The target was a bacterial nitronate monooxygenase, with this sequence: MQLGTRFVCAQECTVHEAYKRAIIDAGDRETCVTGRPTGHPVRCLKNKLTRAFEELEKSGAPLEEYERLGVGRLRSGVREGDVDWGSLMAGQVAGLVRKIQPASEIVQEIFNEAGDVLERLRVRFPGP

The starting design was a 76-residue minibinder: QFSFKFFKDEELRSVLYKILAASIIAARELGKDVGKVRRLFKSFRDSPRKQGRFDADVQLRELKKLKKEILKLLNQ

Predicted starting complex, target first:
Amino acid sequence: MQLGTRFVCAQECTVHEAYKRAIIDAGDRETCVTGRPTGHPVRCLKNKLTRAFEELEKSGAPLEEYERLGVGRLRSGVREGDVDWGSLMAGQVAGLVRKIQPASEIVQEIFNEAGDVLERLRVRFPGP
Amino acid sequence: QFSFKFFKDEELRSVLYKILAASIIAARELGKDVGKVRRLFKSFRDSPRKQGRFDADVQLRELKKLKKEILKLLNQ
């Protein structure tokens, strides 16, 4: 689901500016899923933290190592702006978010898209 | 832009409802009272079943009302 990522970059969103910038710049970064062994998987931008999780997986590390590595990382990335060692939660289409803008502008864009859907449904369901 | 050409009618409605719900969720995450706009969204979503058919003109008018109320919340 990419819809939450769209509003992360709203001006009114209080997450760290470095996190917003990482979302916008993500065109050069792929996402991956971390934390599957903990039962709380998170899709995030690749960084040093995700590489450390990959190393734990390669070594066959026990669950306790995953939990220790992951503690506090979402807060660290999202609220404190640690783009290297924080968990930068982002949907697969993060590269489509291009700017920080007022939430009202994002809503206007969404409603324009919704209008386009309704117009296409009108073409498929013409009147009598 | 997202292309709707390849979706069946049911998939188009699902996409429509998902993109609209995101606006309501965002307003709630920003601390706004979304009770009214949630009721408007439910009415918008349920209109085709209540009327027994899809009516794009009704849906467009309801969409306009929903847009206005969400923007009003965000401007508080």

The site was a largely helical, nonpolar surface running through target V107, I110, F111, A114, V117, L118 and L121, flanked by L3, F7 and E12 toward one end and R122 and R124 at the other. The binder covered it mainly with helices 1 and 3. All structures and binding effects described here were predicted by computer, not measured in a laboratory. Each design was made from the template, meaning the best design up to that point.

The first design carried L20V and L30F in helix 1, where L20 had rested on target F111 and L30 on target E12. Predicted binding was about the same, and the template was kept. In a shifted pose, V20 had no stable contact, while F30 reached target A103 as well as E12. A loss and a gain may have cancelled.

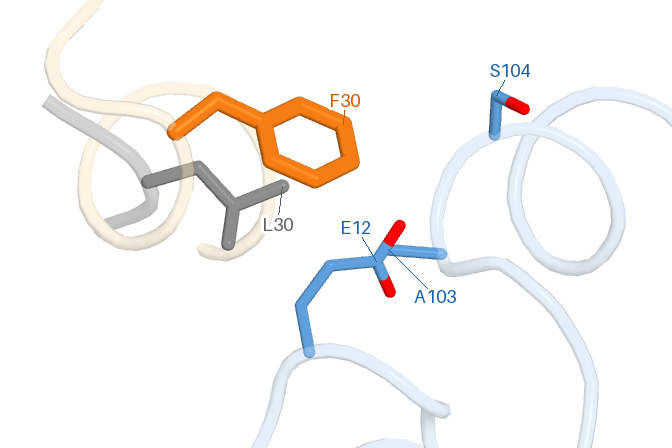
L30F beside target E12, A103 and S104, with the old binder laid onto the new pose (old side chain gray, new orange, target residues blue). The close-ups each come from a single predicted structure, whose polar contacts are dashed; the discussion ignores those that don't recur across predictions.

L60W and L63Y altered helix 3, where both leucines had touched target L118, and L63 also F111 and A114. The modelled interaction got much weaker, and the binder could not be placed reliably. Two large rings may have overcrowded the space between the helices.

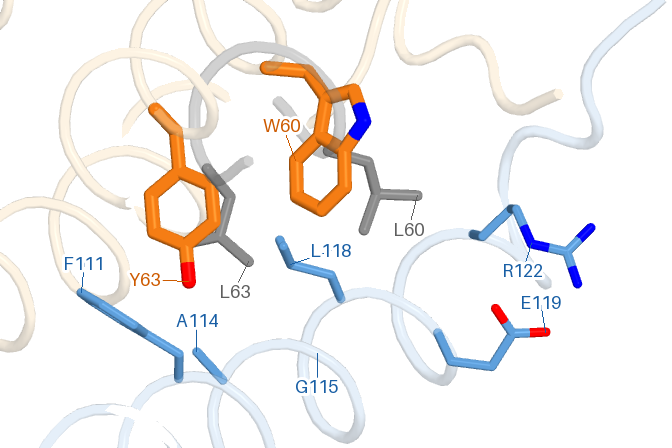
L60W and L63Y near target F111, A114, L118 and R122.

Next came L12A, D57N and K67F. Binder L12 had lain against target L121, D57 had formed a salt bridge with target R122, and K67 had leaned on target F111. By the model, this design was far less likely to bind. It had no dependable pose, so the lost nonpolar surface and charge pair were only possible causes.

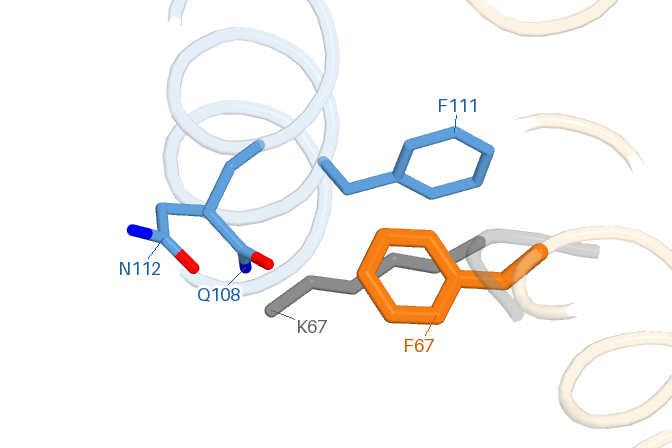
K67F with target Q108, F111 and N112.

K67F was then paired with A26M, at an alanine that had sat against target F7. Predicted binding was much weaker, with no clear placement. Methionine may have been too long for that spot, or the phenylalanine shared with the previous design may have fitted poorly.

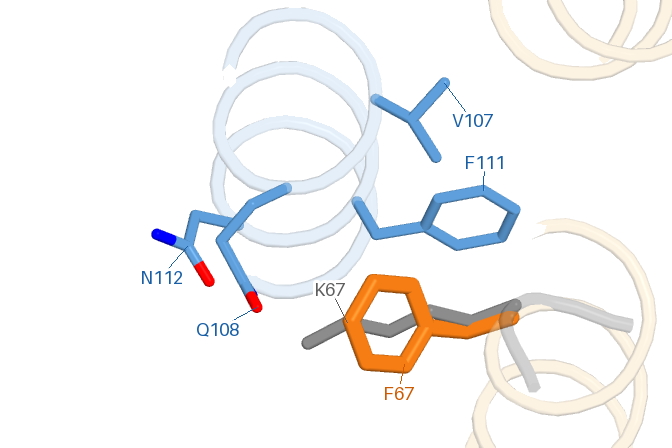
K67F beside target V107, Q108, F111 and N112.

L63V and K67E changed two binder residues that had both met target F111. The result was a far weaker modelled interaction and an uncertain pose. Valine is shorter than leucine and less suited to helices, while glutamate reversed a charge; either could have mattered.

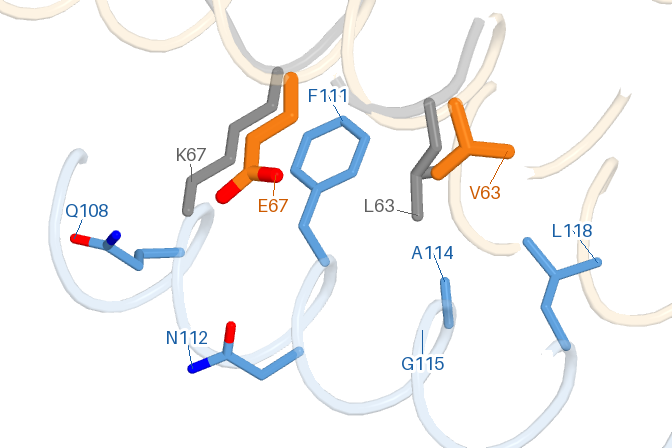
L63V and K67E near target F111, N112, A114 and L118.

Another design combined D9S, L66I and L71N. Binder D9 had touched target F125 and formed a salt bridge with R124; L66 had met target F111, and L71 target S104, V107 and Q108. The model made binding much less likely and settled on no pose. Removing a charge pair while making a nonpolar contact polar may have loosened both ends of the interface.

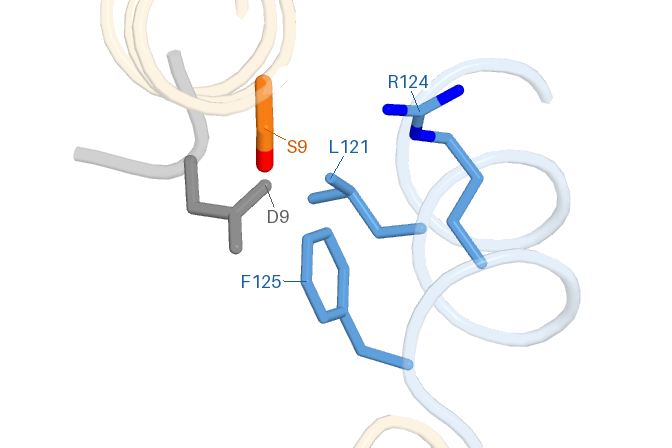
D9S with target L121, R124 and F125.

L12E and L71Y replaced the leucines facing target L121 and the patch around target V107. Predicted binding became far weaker. No reliable structure emerged, though placing a charge against a nonpolar surface was a plausible cost.

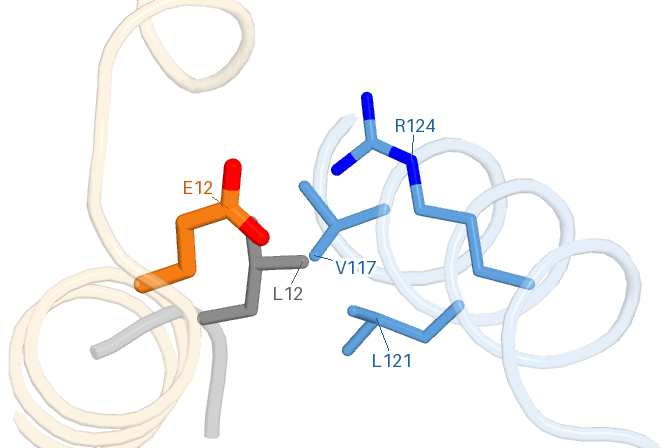
L12E near target V117, L121 and R124.

R13E, L16A and S23D all lay in helix 1. Binder L16 had covered target A114, V117 and L118, whereas R13 had only grazed target L121, and S23 target F7, V107, I110 and F111. The modelled interaction weakened greatly, leaving the pose unresolved. Aspartate was one suspect, since a charge is costly to bury among nonpolar side chains.

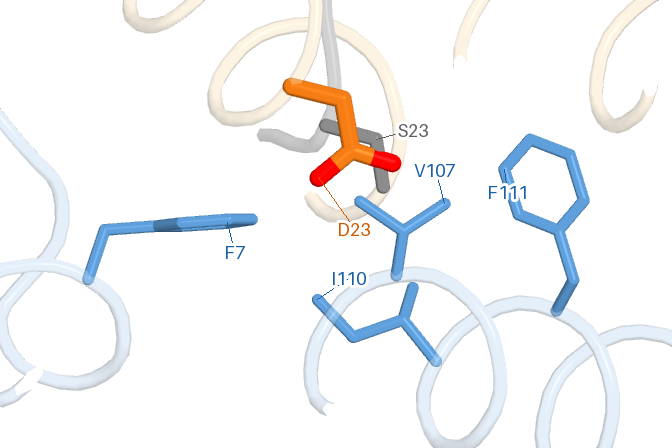
S23D among target F7, V107, I110 and F111.

F7Q, I19L and K67D followed. The binder's own F7 had made no lasting contact, while I19 had touched target I110 and K67 target F111. Predicted binding was weaker, so the starting design remained the template. L19 only brushed target R6, I110 and E113, D67 still met target F111, and binder F4 left target V117. Looser packing or the charge reversal could have been responsible.

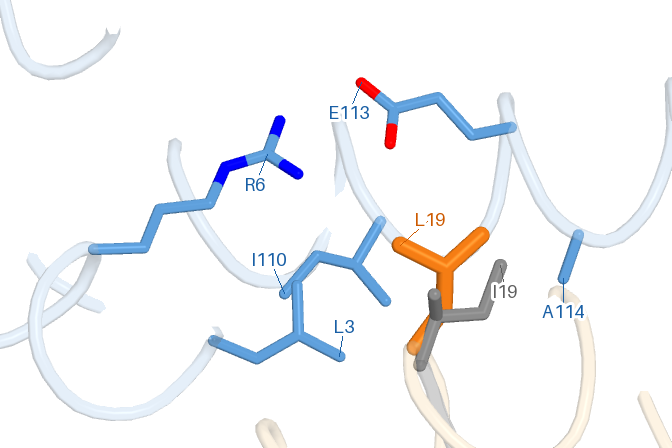
I19L with target R6, I110 and E113.

I19L was also tried with D57S, which removed the aspartate paired with target R122. Predicted binding was stronger, and this design became the template. L19 lay against both target I110 and F111, and S57 touched target R122 without a salt bridge. The pose shifted: binder E11 gained target V117 and a salt bridge with R120, and binder L12 gained target L118, while binder F4 and L16 lost target V117, and L16 also A114. Leucine's different branching may have helped reseat helix 1, but neither change was tested alone.

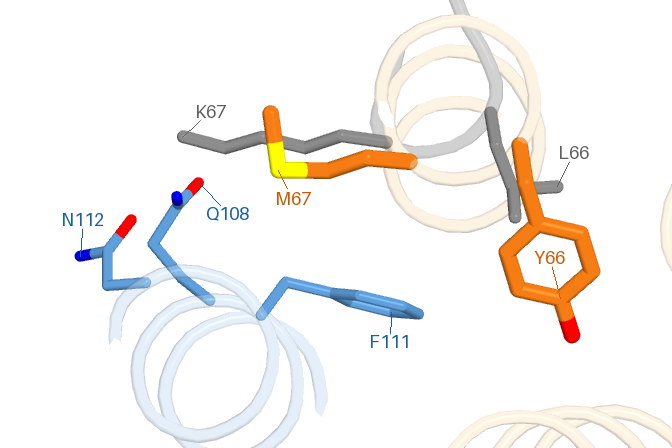
I19L beside target I110, F111, E113 and A114.

On this template came L19F, L63K and L74F. L19 had contacted target I110 and F111, L63 target F111, A114 and L118, and L74 target S104 and V107. The modelled interaction got far weaker. F74 kept its partners, but F19 lost target I110, K63 traded target F111 for G115, and binder L66 also lost F111. A charge in the nonpolar centre probably disturbed the packing.

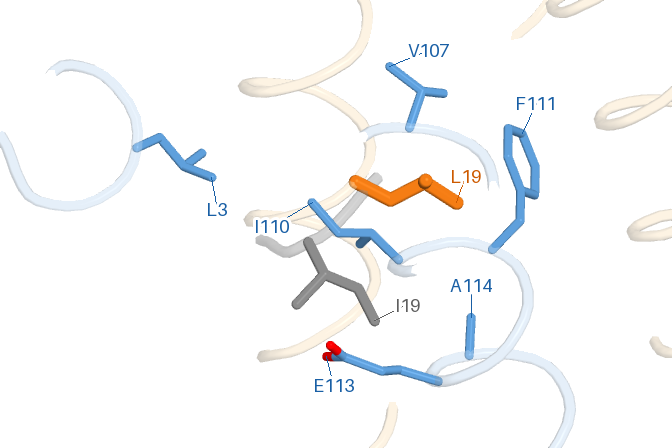
I19L, the template's change at position 19, with target I110 and F111.



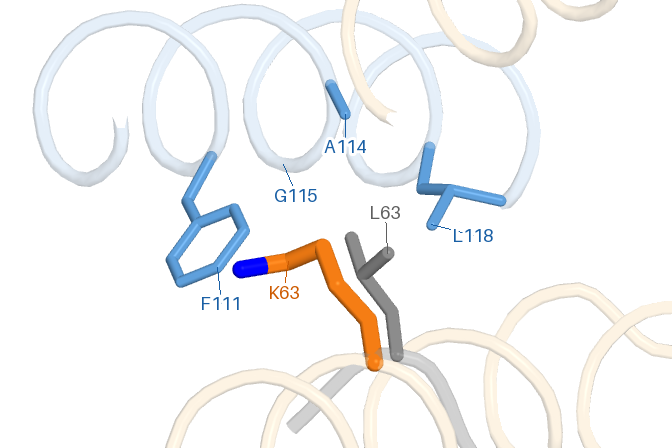
L63K near target F111, A114, G115 and L118.

F41P changed a helix 2 residue that had just reached target F111, and L63F replaced the leucine lying on target F111, A114 and L118. This pair was much less likely to bind, by the model, and gave no trustworthy pose. Proline may have broken helix 2, and the ring may not have fitted leucine's space.

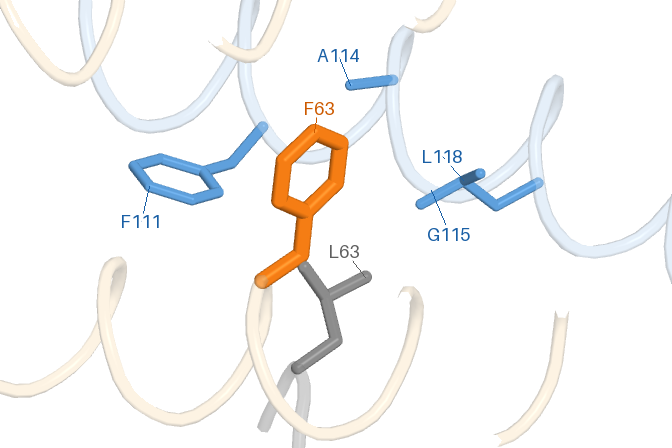
L63F with target F111, A114, G115 and L118.

F2P, A21Q and E29L came together. Binder F2 had had no stable contact, A21 had skimmed target L3, and E29 had touched target C13 and hydrogen-bonded to its backbone. The modelled interaction got stronger, and all three changes entered the template. P2 and Q21 gained no contacts, while L29 gave up the hydrogen bond and rested on target E12 and C13. Removing a negative charge beside target E12 may have helped, although effects on the binder's own fold were also possible.

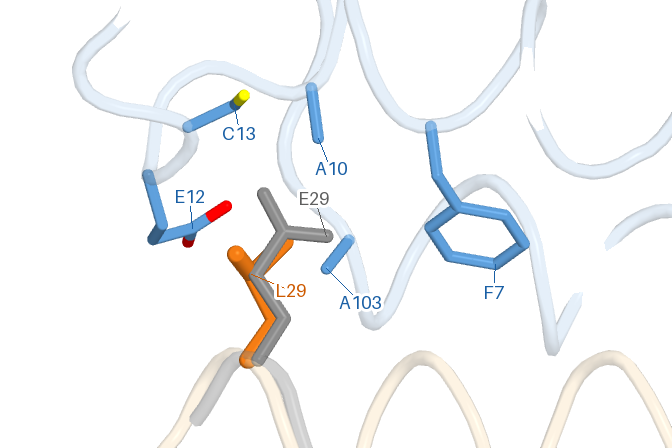
E29L beside target F7, A10, E12 and C13.

The next changes were L19N, F41R and L60F. L19 had covered target I110 and F111, F41 had grazed target F111, and L60 had met target G115, L118 and R122. Predicted binding was far weaker. In a shifted pose, N19 only skimmed the target, R41 held no contact, F60 exchanged target R122 for E119, and binder E11 lost its salt bridge. Polar asparagine was probably a poor partner for the surface that L19 had covered.

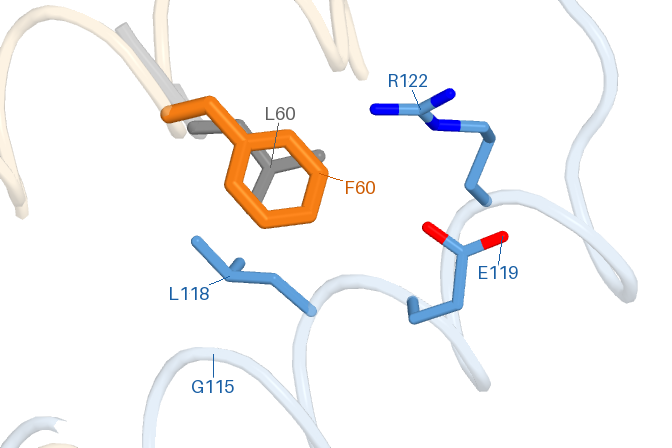
L60F near target G115, L118, E119 and R122.

E11I and K67I replaced two charged residues. E11 had touched target V117 and paired with R120, and K67 had lain along target Q108 and F111 while hydrogen-bonding to N112. Binding became far less likely in the model, with no credible placement. Isoleucine could make neither polar interaction, which may explain the loss.

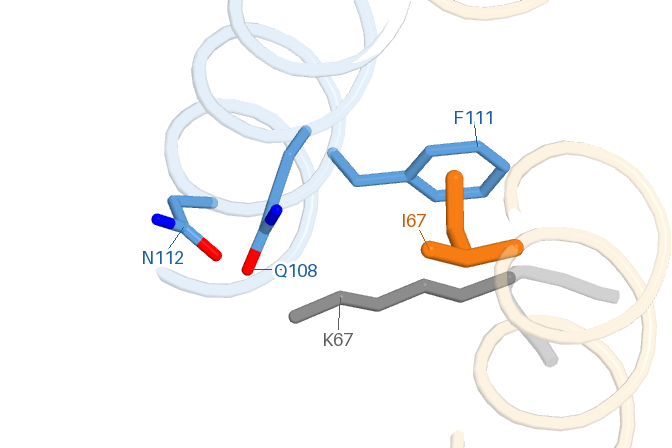
K67I with target Q108, F111 and N112, the variant laid onto the template's pose.

L16A returned alongside K67R. By now L16 had only a glancing contact with target A114, while K67 met target Q108, F111 and N112. The modelled interaction was essentially unchanged, and the template stayed. A16 made no stable contact, and R67 kept target F111 and the hydrogen bond to N112. Arginine apparently could stand in for lysine, and L16 seemed dispensable in this pose.

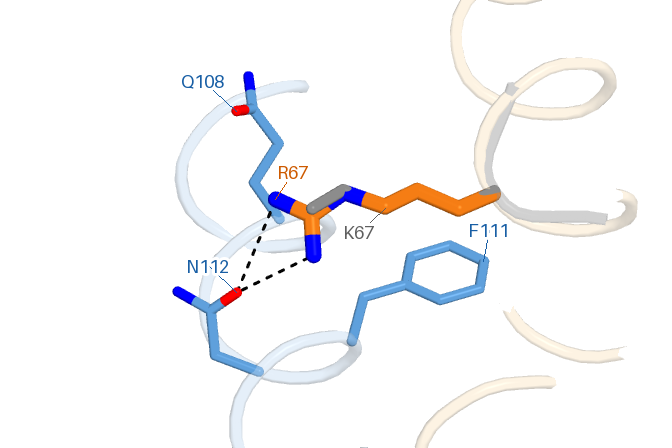
K67R beside target Q108, F111 and N112.

Q21R, L29F and S57R were combined. Q21 and S57 had lightly touched target L3 and R122, respectively, and L29 had rested on target E12 and C13. Predicted binding was much weaker. None of the new side chains held a contact, and the pose moved, separating binder E11 from target R120. The ring may have been too bulky for the target's loop, or R57 may have been repelled by target R122.

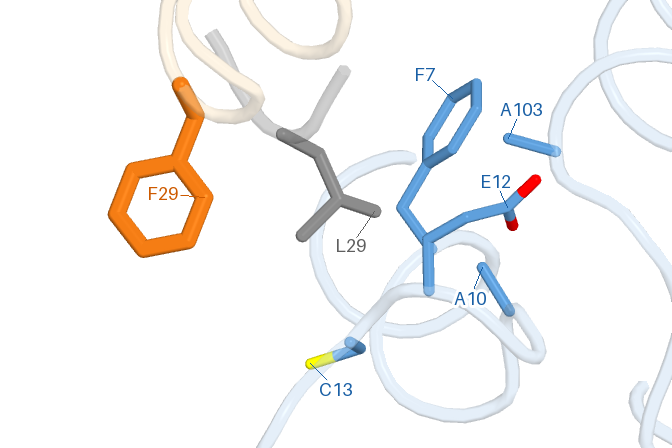
L29F near target F7, A10, E12 and C13.

The best design carried F2P, I19L, A21Q, E29L and D57S, and its predicted binding was far stronger than the start's: QPSFKFFKDEELRSVLYKLLQASIIAARLLGKDVGKVRRLFKSFRDSPRKQGRFDASVQLRELKKLKKEILKLLNQ

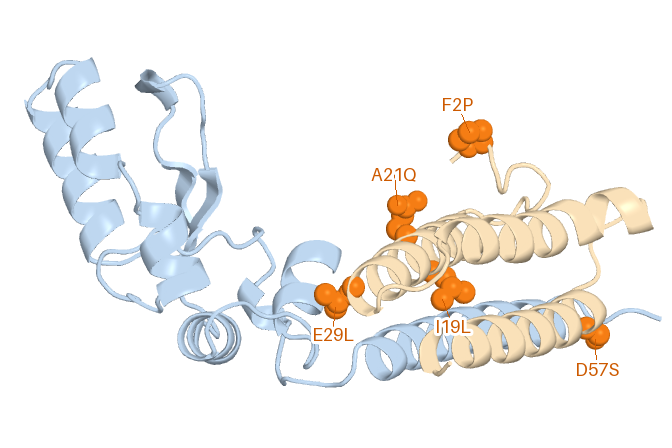
The whole final complex, target pale blue and binder pale orange, with side chains that differ from the start as orange spheres.

The predictions favored a binder with an aliphatic centre: L19 on target I110 and F111, L63 on target F111, A114 and L118, and L12 and L60 around target L118. Small binder residues A22 and A26 lay against target F7, and binder L29 against target E12 and C13. At the edges, the model preferred long, charged side chains that both packed and made polar bonds: glutamate at 11 for target R120, and lysine or arginine at 67 for target N112. The salt bridge to target R122 was not required.

Because changes always came in groups, the warnings were inferences. The predictions disfavored designs with charged or polar residues facing the nonpolar centre, aromatic rings at binder positions 19, 29, 60 or 63, or proline within helix 2. Every design that replaced binder L63 had far weaker predicted binding.